The target was the RutC family protein HI_1627 from Haemophilus influenzae: MTIQRILPSARLSEVSIHNNLAYFAGQVPELTIEQNAYEQTKEVLGLIDKLLAKIGSNKSNILTAQIFLADMKDYAQLNQAWDEWVDHVSPPSRATVEAKLADPHWKVEIVIIATC

The starting binder was a 125-residue nanobody (VHH): EVQLLESGGGEVQPGGSLRLSCAASGFTFDDNYMSWYRQAPGKQREWVSTIIFIGSTEYAESVKGRFTISRDNAKNTLYLQMSSLRAEDTAVYYCAKLERIRGVPIESEALVDYWGQGTLVTVKP

A model of the two together, with the target as the first chain:
Amino acid sequence: MTIQRILPSARLSEVSIHNNLAYFAGQVPELTIEQNAYEQTKEVLGLIDKLLAKIGSNKSNILTAQIFLADMKDYAQLNQAWDEWVDHVSPPSRATVEAKLADPHWKVEIVIIATC
Amino acid sequence: EVQLLESGGGEVQPGGSLRLSCAASGFTFDDNYMSWYRQAPGKQREWVSTIIFIGSTEYAESVKGRFTISRDNAKNTLYLQMSSLRAEDTAVYYCAKLERIRGVPIESEALVDYWGQGTLVTVKP
Repeated sequence: MTIQRILPSARLSEVSIHNNLAYFAGQVPELTIEQNAYEQTKEVLGLIDKLLAKIGSNKSNILTAQIFLADMKDYAQLNQAWDEWVDHVSPPSRATVEAKLADPHWKVEIVIIATC
Repeated sequence: EVQLLESGGGEVQPGGSLRLSCAASGFTFDDNYMSWYRQAPGKQREWVSTIIFIGSTEYAESVKGRFTISRDNAKNTLYLQMSSLRAEDTAVYYCAKLERIRGVPIESEALVDYWGQGTLVTVKP
């Protein structure tokens, strides 16, 4: 059928939904840009939770998470925030890689796909 | 026809308190980032505070600890609770609806999509 666009803007939709699959735009920190990777990850996961709730879904319905770190030295801080947040009964598939992000203040960007 | 209607301004003595309100309509309020700005006479408009849709907040250094931004999504209303007011806080206060733009600092006017009309706060010298 058609693709449902959630919170579209000029450059992107925050979520695109087709056939009960929700494809999220990469989530990045906006308030914590001067803080460490733990705090930035907490903000990003909070943004993900809000978007999931908006589409009637939740973190237990995340299929996969692609995580990009600006510096792999932040892996432990990423995991600290992740482990406090993740549904330990229903964790998503996950991959974490190093990448130069579009803004030098971003230490983390997370892209998810979830069912809804 | 986004509308942002500020109220609650007035005169106060130094050390006093005021609560500003901004009634919002014409958009889905709880999906949006909202800010307060202010402009003192003869000065540039300056950022005061932002609340993002997950409820996280940030404040300009000059108001931290004295001002609290909040929102009531059931009433489509943004608030600014101001306490310990000083003469330097005298300004027209503007409610702002933001557009989310990746990579633009949260305090930048480049994010502002719509402005309210403003409400005057006067702190007596």

The site combined a target helix bearing Glu43, Gly46, Leu47, Lys50 and Lys54, the strand residue Glu14, and loops bearing Leu7, Leu12, Gly26, Gln27, Glu30, Leu31 and Trp106. The binder's CDR2 lay against the helix and Leu31, CDR3 directed two arginines toward the acidic Glu14 and Glu30 region, and CDR1 reached Leu7, Glu30 and Lys54. Numbering is sequential along each chain and follows no antibody scheme.

All structures and binding outcomes here were predicted computationally, and none was measured in an experiment. Each design was compared with the baseline, the best sequence up to that point.

## Design 1: p.Ile54Leu

Consider p.Ile54Leu in CDR2. Relative to the baseline, predicted affinity was sharply lowered. Binder Ile54 had rested on the target helix at Gly46, Leu47 and Lys50, whereas the mutant could not be placed reliably. Leucine has the same size as isoleucine but branches farther from the backbone, so shape probably mattered here. Ile54 stayed.

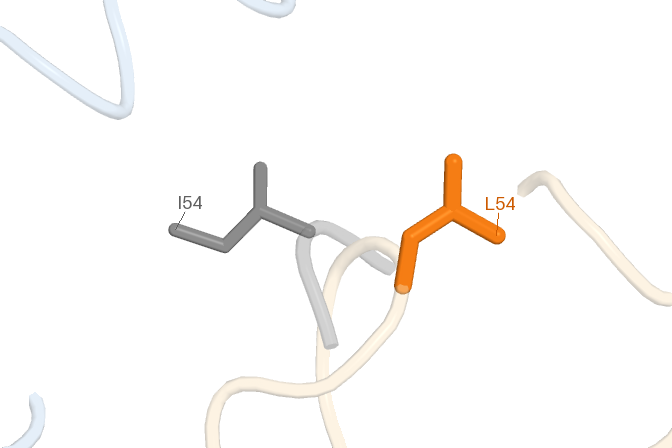
The p.Ile54Leu site, with the old binder overlaid on the new pose, the old side chain gray and the new one orange; target residues, blue in close-ups, are too distant to appear. The close-ups each come from a single predicted structure, whose polar contacts are dashed; the text counts only contacts that most of the models share.

## Design 2: p.Phe53Met, p.Ser56Val and p.Arg102Tyr

Here is what p.Phe53Met, p.Ser56Val and p.Arg102Tyr did together: they greatly lowered predicted affinity. Binder Phe53 had contacted target Leu47, Lys50 and Leu51, while Ser56 had grazed Leu31. Binder Arg102 had lain against target Leu12 and Trp106, formed a salt bridge with Glu14 and hydrogen-bonded to the Gly26 backbone. Losing that arginine was a plausible cause, but with no dependable pose and three simultaneous mutations, none could be singled out. The set was dropped.

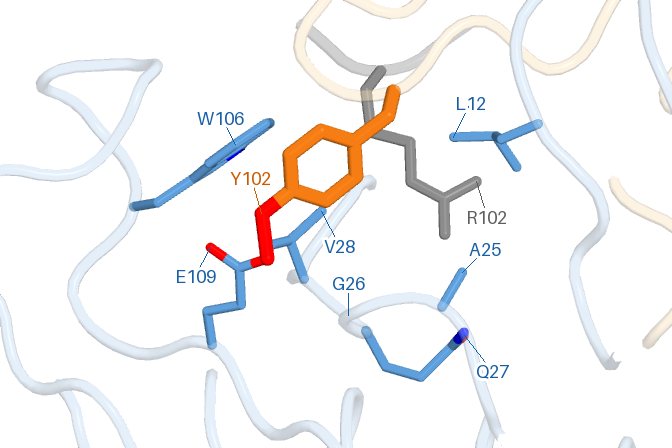
The p.Arg102Tyr mutation among target residues including Leu12, Gly26, Gln27 and Trp106.

## Design 3: p.Ile52Thr

The binder was changed by p.Ile52Thr in CDR2, with no net effect on predicted binding. The smaller, more polar threonine still met target Leu31. Binder Asp30 gained a backbone hydrogen bond to target Lys50, while binder Phe53 and Ile54 lost touch with target Leu51 and Leu47, respectively. These shifts may have cancelled out, and the baseline stood.

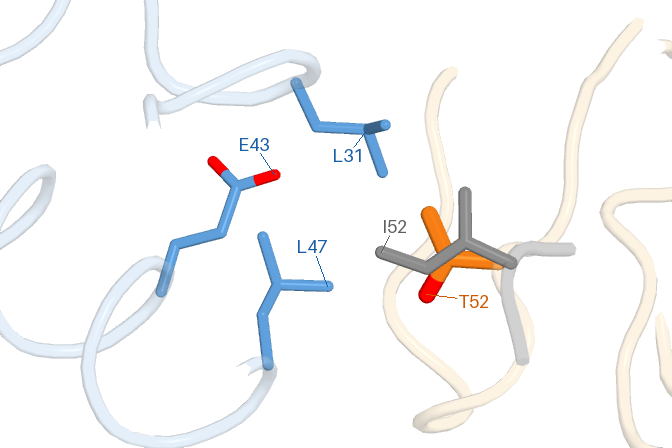
The p.Ile52Thr mutation with target Leu31, Glu43 and Leu47.

## Design 4: p.Ser56Arg

Take p.Ser56Arg in CDR2. Computed affinity fell far below the baseline, and the mutation was discarded. The small serine had only brushed target Leu31. A long, charged arginine may have been hard to accommodate there, although the complex was too uncertain to show this.

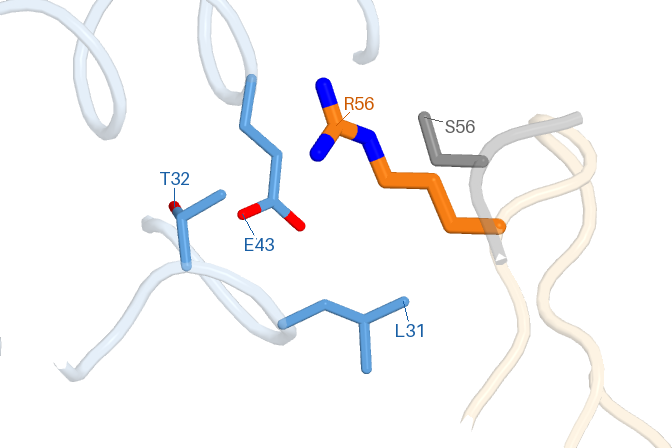
The p.Ser56Arg mutation with target Leu31, Thr32 and Glu43.

## Design 5: p.Arg100Phe

The effect of p.Arg100Phe in CDR3 was a steep drop in predicted affinity. Binder Arg100 had formed salt bridges with target Glu14 and Glu30 and a hydrogen bond to Gln27. Phenylalanine offers neither charge nor a hydrogen-bond donor, which probably explains why no convincing pose emerged. Arg100 was retained.

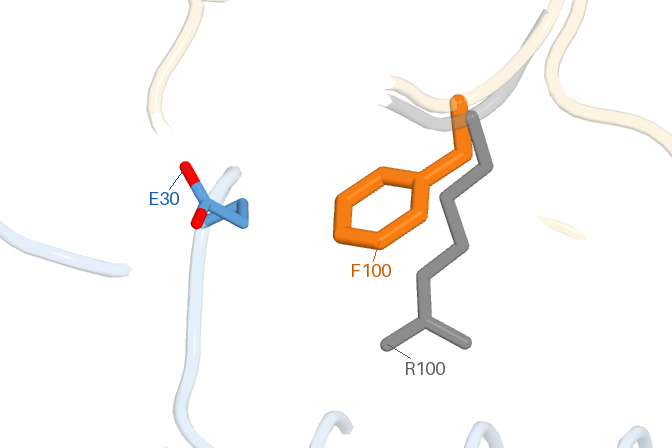
The p.Arg100Phe mutation with target Glu30, the old binder overlaid on the new pose.

## Design 6: p.Glu58Lys

The binder received p.Glu58Lys in CDR2, and enhanced binding was predicted. Glutamate had leaned on target Leu31, which lysine only skimmed, so the contacts did not explain the gain. Removing a negative charge near a site rich in glutamates may have helped. This design became the baseline.

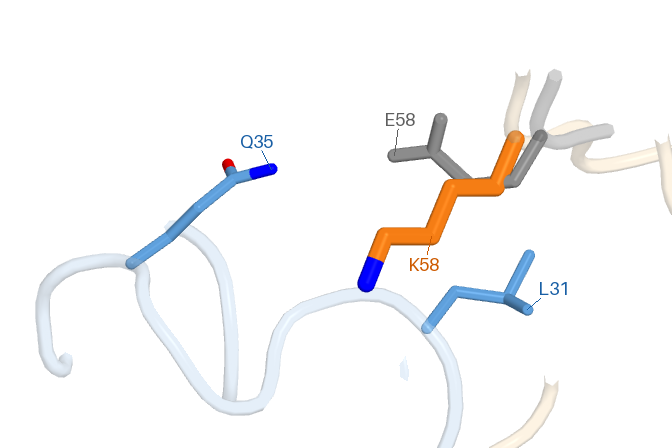
The p.Glu58Lys mutation with target Leu31 and Gln35.

## Design 7: p.Tyr33Asn

Consider p.Tyr33Asn in CDR1. Against the new baseline, modelled affinity was essentially neither raised nor lowered. Asparagine preserved the hydrogen bond to target Glu30 but gave up tyrosine's packing against it, suggesting that the ring was dispensable. The baseline was unchanged.

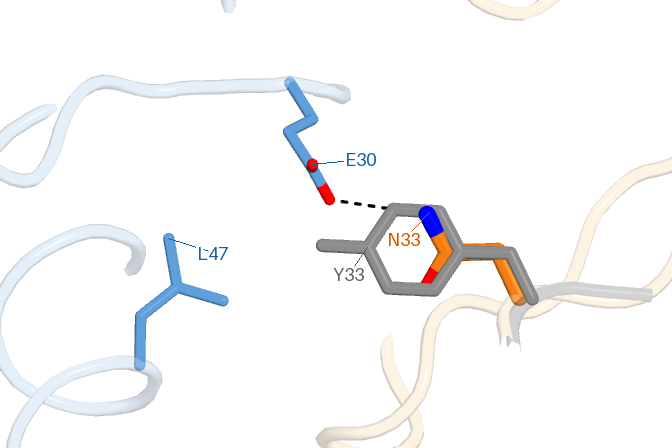
The p.Tyr33Asn mutation with target Glu30 and Leu47.

## Design 8: p.Asn32Tyr, p.Tyr33Asn and p.Ser56Leu

Here is what p.Asn32Tyr, p.Tyr33Asn and p.Ser56Leu did jointly: they raised predicted affinity. In CDR1, Tyr32 lightly touched target Leu7, where asparagine had made no stable contact, and Asn33 kept the hydrogen bond to Glu30. In CDR2, Leu56 settled against target Glu43, replacing serine's faint contact with Leu31. Binder Asp30 also gained a salt bridge with target Lys50. The added packing and charge pairing may both have contributed, but no single mutation could be credited. All three entered the baseline.

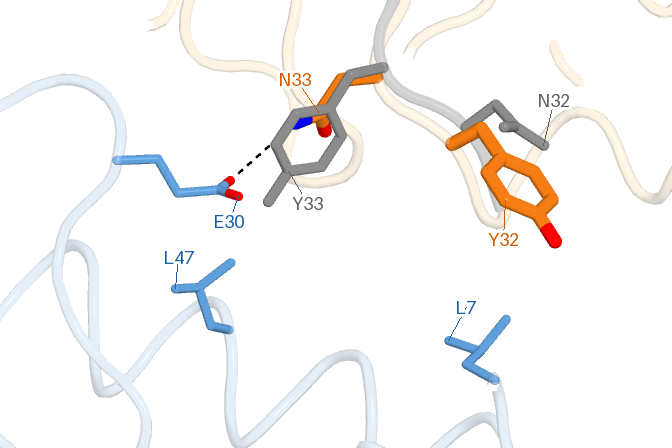
The p.Tyr33Asn and p.Asn32Tyr mutations with target Leu7, Glu30 and Leu47.

## Design 9: p.Glu107Ser

CDR3 was altered by p.Glu107Ser, with little net consequence for computed binding. Neither side chain engaged the target steadily. Binder Phe53 gained contact with target Leu51, while binder Arg100 reached Leu7 but lost its Gln27 hydrogen bond and Glu30 salt bridge. The exchange appeared roughly even, and Glu107 stayed.

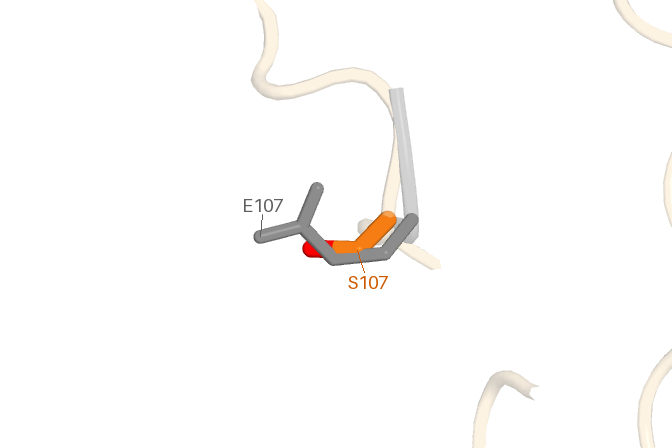
The p.Glu107Ser mutation, with no target residue near enough to draw.

## Design 10: p.Ile106Glu

Take p.Ile106Glu in CDR3. Predicted affinity remained about level with the baseline. Isoleucine had by now only grazed target Glu30, whereas glutamate lay against Leu31. Binder Phe53 reached target Leu51, and binder Ile101 gained packing and a backbone hydrogen bond with Glu30. Perhaps offsetting this, binder Asp30 lost its salt bridge to target Lys50, and Arg102 its contact with Trp106. The mutation was not kept.

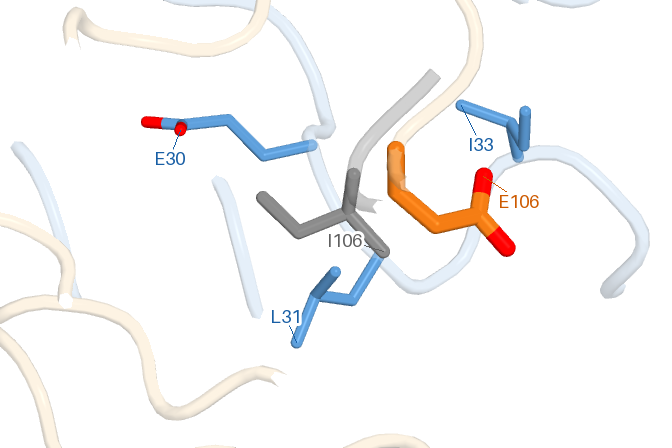
The p.Ile106Glu mutation with target Glu30, Leu31 and Ile33.

## Design 11: p.Arg100Ser

What p.Arg100Ser did was to lower expected affinity severely. Serine made only marginal contact with target Glu14 and Glu30, and the salt bridges and Gln27 hydrogen bond disappeared. Since both a bulky aromatic and a small polar replacement fared badly, the position seemed to need arginine's reach and positive charge. Arg100 stayed.

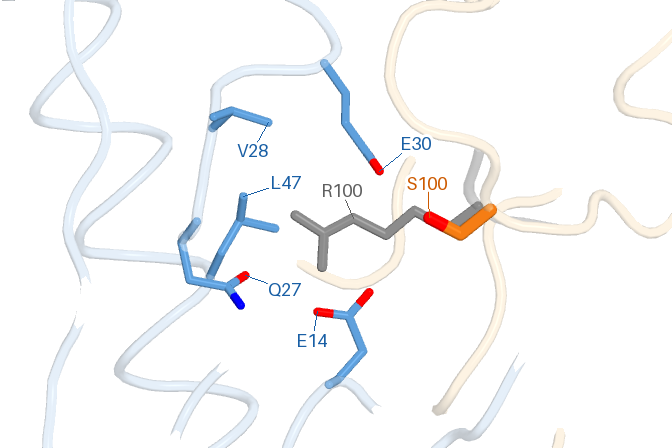
The p.Arg100Ser mutation with target residues including Glu14, Gln27 and Glu30.

## Design 12: p.Ile101Ala

The binder was changed by p.Ile101Ala, and predicted binding was impaired. Isoleucine had made no lasting target contact, while Ala101 touched target Glu30 and formed a backbone hydrogen bond to it. The contacts therefore did not account for the loss. Isoleucine, which was retained, may have helped shape CDR3 between its two arginines.

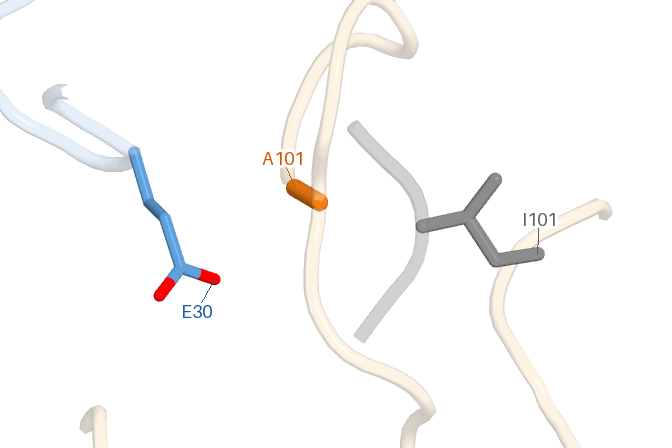
The p.Ile101Ala mutation with target Glu30.

## Design 13: p.Ile106Lys

Consider p.Ile106Lys. Relative to the baseline, computed affinity was lowered. Where isoleucine had skimmed target Glu30, lysine formed a salt bridge with it and rested on both Glu30 and Leu31. Binder Thr50 also reached target Leu31, and Arg100 reached Leu7, but Arg100 lost its bonds to Gln27 and Glu30. Lysine may have competed with the arginine, although the same bonds had been lost without penalty in design 9, leaving that explanation incomplete. Ile106 stayed.

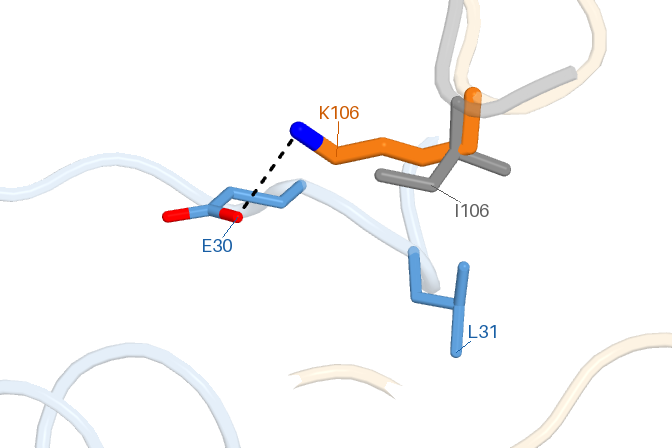
The p.Ile106Lys mutation with target Glu30 and Leu31.

## Design 14: p.Ile52Thr

Here is what p.Ile52Thr did on the current baseline: it raised predicted affinity. Binder Ile52 had been touching target Leu31 and Glu43. Threonine kept only Leu31, which binder Leu56 now also contacted. The mutation had been neutral in design 3, so its value depended on the surrounding sequence, perhaps because the smaller side chain made room for Leu56. It was carried forward.

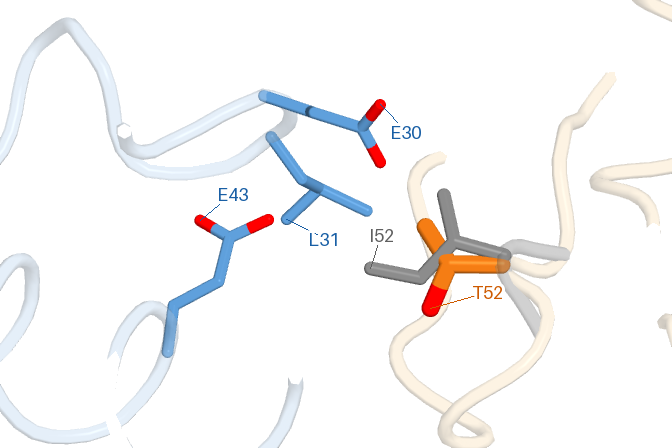
The p.Ile52Thr mutation with target Glu30, Leu31 and Glu43.

## Design 15: p.Phe53Met

The binder received p.Phe53Met, and a slight enhancement of modelled binding followed. Methionine met target Leu47 and Lys50 just as phenylalanine had, though its flexible chain may have fitted the helix a little better. This hinted that the other mutations had caused the loss in design 2, albeit in a different background. Met53 joined the baseline.

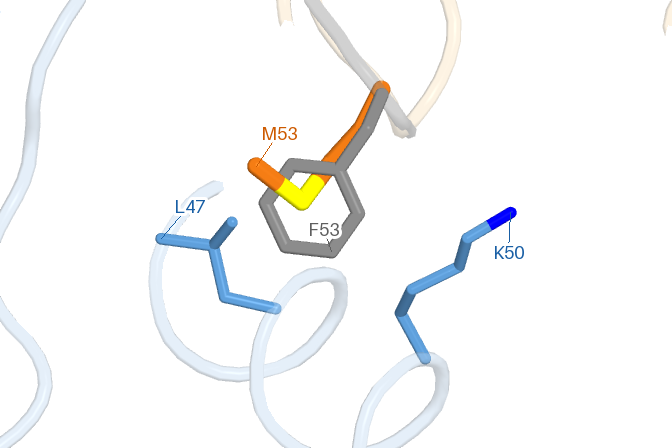
The p.Phe53Met mutation with target Leu47 and Lys50.

## Design 16: p.Lys58Asn

Take p.Lys58Asn. Predicted affinity was about the same as the baseline's, and Lys58 stayed. Both side chains lay against target Leu31. Because neutral asparagine served as well as lysine, the gain in design 6 probably owed more to removing glutamate than to adding positive charge.

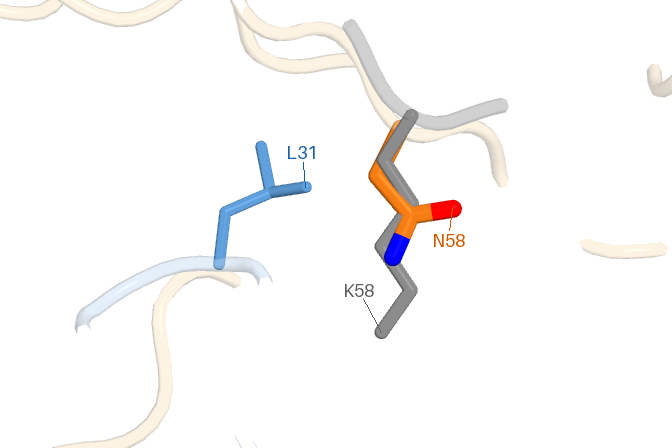
The p.Lys58Asn mutation with target Leu31.

## The resulting binder

The best overall was design 15, which carried p.Asn32Tyr, p.Tyr33Asn, p.Ile52Thr, p.Phe53Met, p.Ser56Leu and p.Glu58Lys. It was predicted to bind far better than the start, with a confidently modelled interface.

Its sequence was: EVQLLESGGGEVQPGGSLRLSCAASGFTFDDYNMSWYRQAPGKQREWVSTITMIGLTKYAESVKGRFTISRDNAKNTLYLQMSSLRAEDTAVYYCAKLERIRGVPIESEALVDYWGQGTLVTVKP

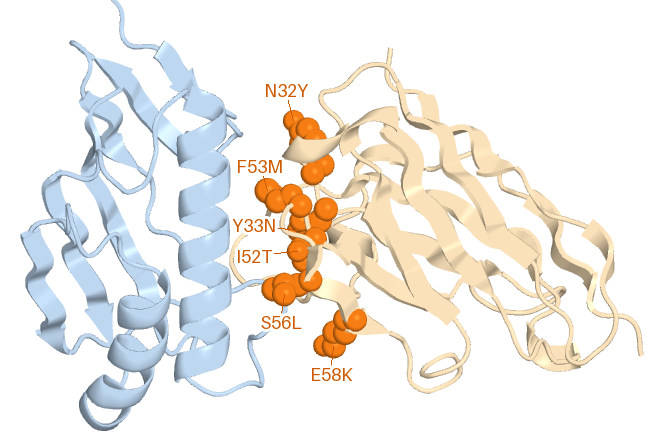
The whole final complex, with the target pale blue, the binder pale orange and side chains that differ from the start as orange spheres.

The predictions favored arginines at binder positions 100 and 102, facing the target's acidic Glu14 and Glu30 region, with isoleucine between them. The evidence was firmer for Arg100, since Arg102 was never mutated alone. Against the target helix and Leu31, they favored a largely hydrophobic CDR2: Ile54, methionine narrowly over phenylalanine at 53, and the smaller Thr52 in the background containing Leu56. Lysine or asparagine suited position 58. In CDR1, Asp30 and Asp31 paired with target Lys50 and Lys54, and either tyrosine or asparagine at 33 supplied a hydrogen bond to Glu30.

In the binder, the predictions argued against replacing Arg100, trimming Ile101 to alanine, or placing leucine at 54, arginine at 56, glutamate at 58 or lysine at 106. They favored positive charge at specific positions and closely fitted hydrophobic side chains over simply adding contacts.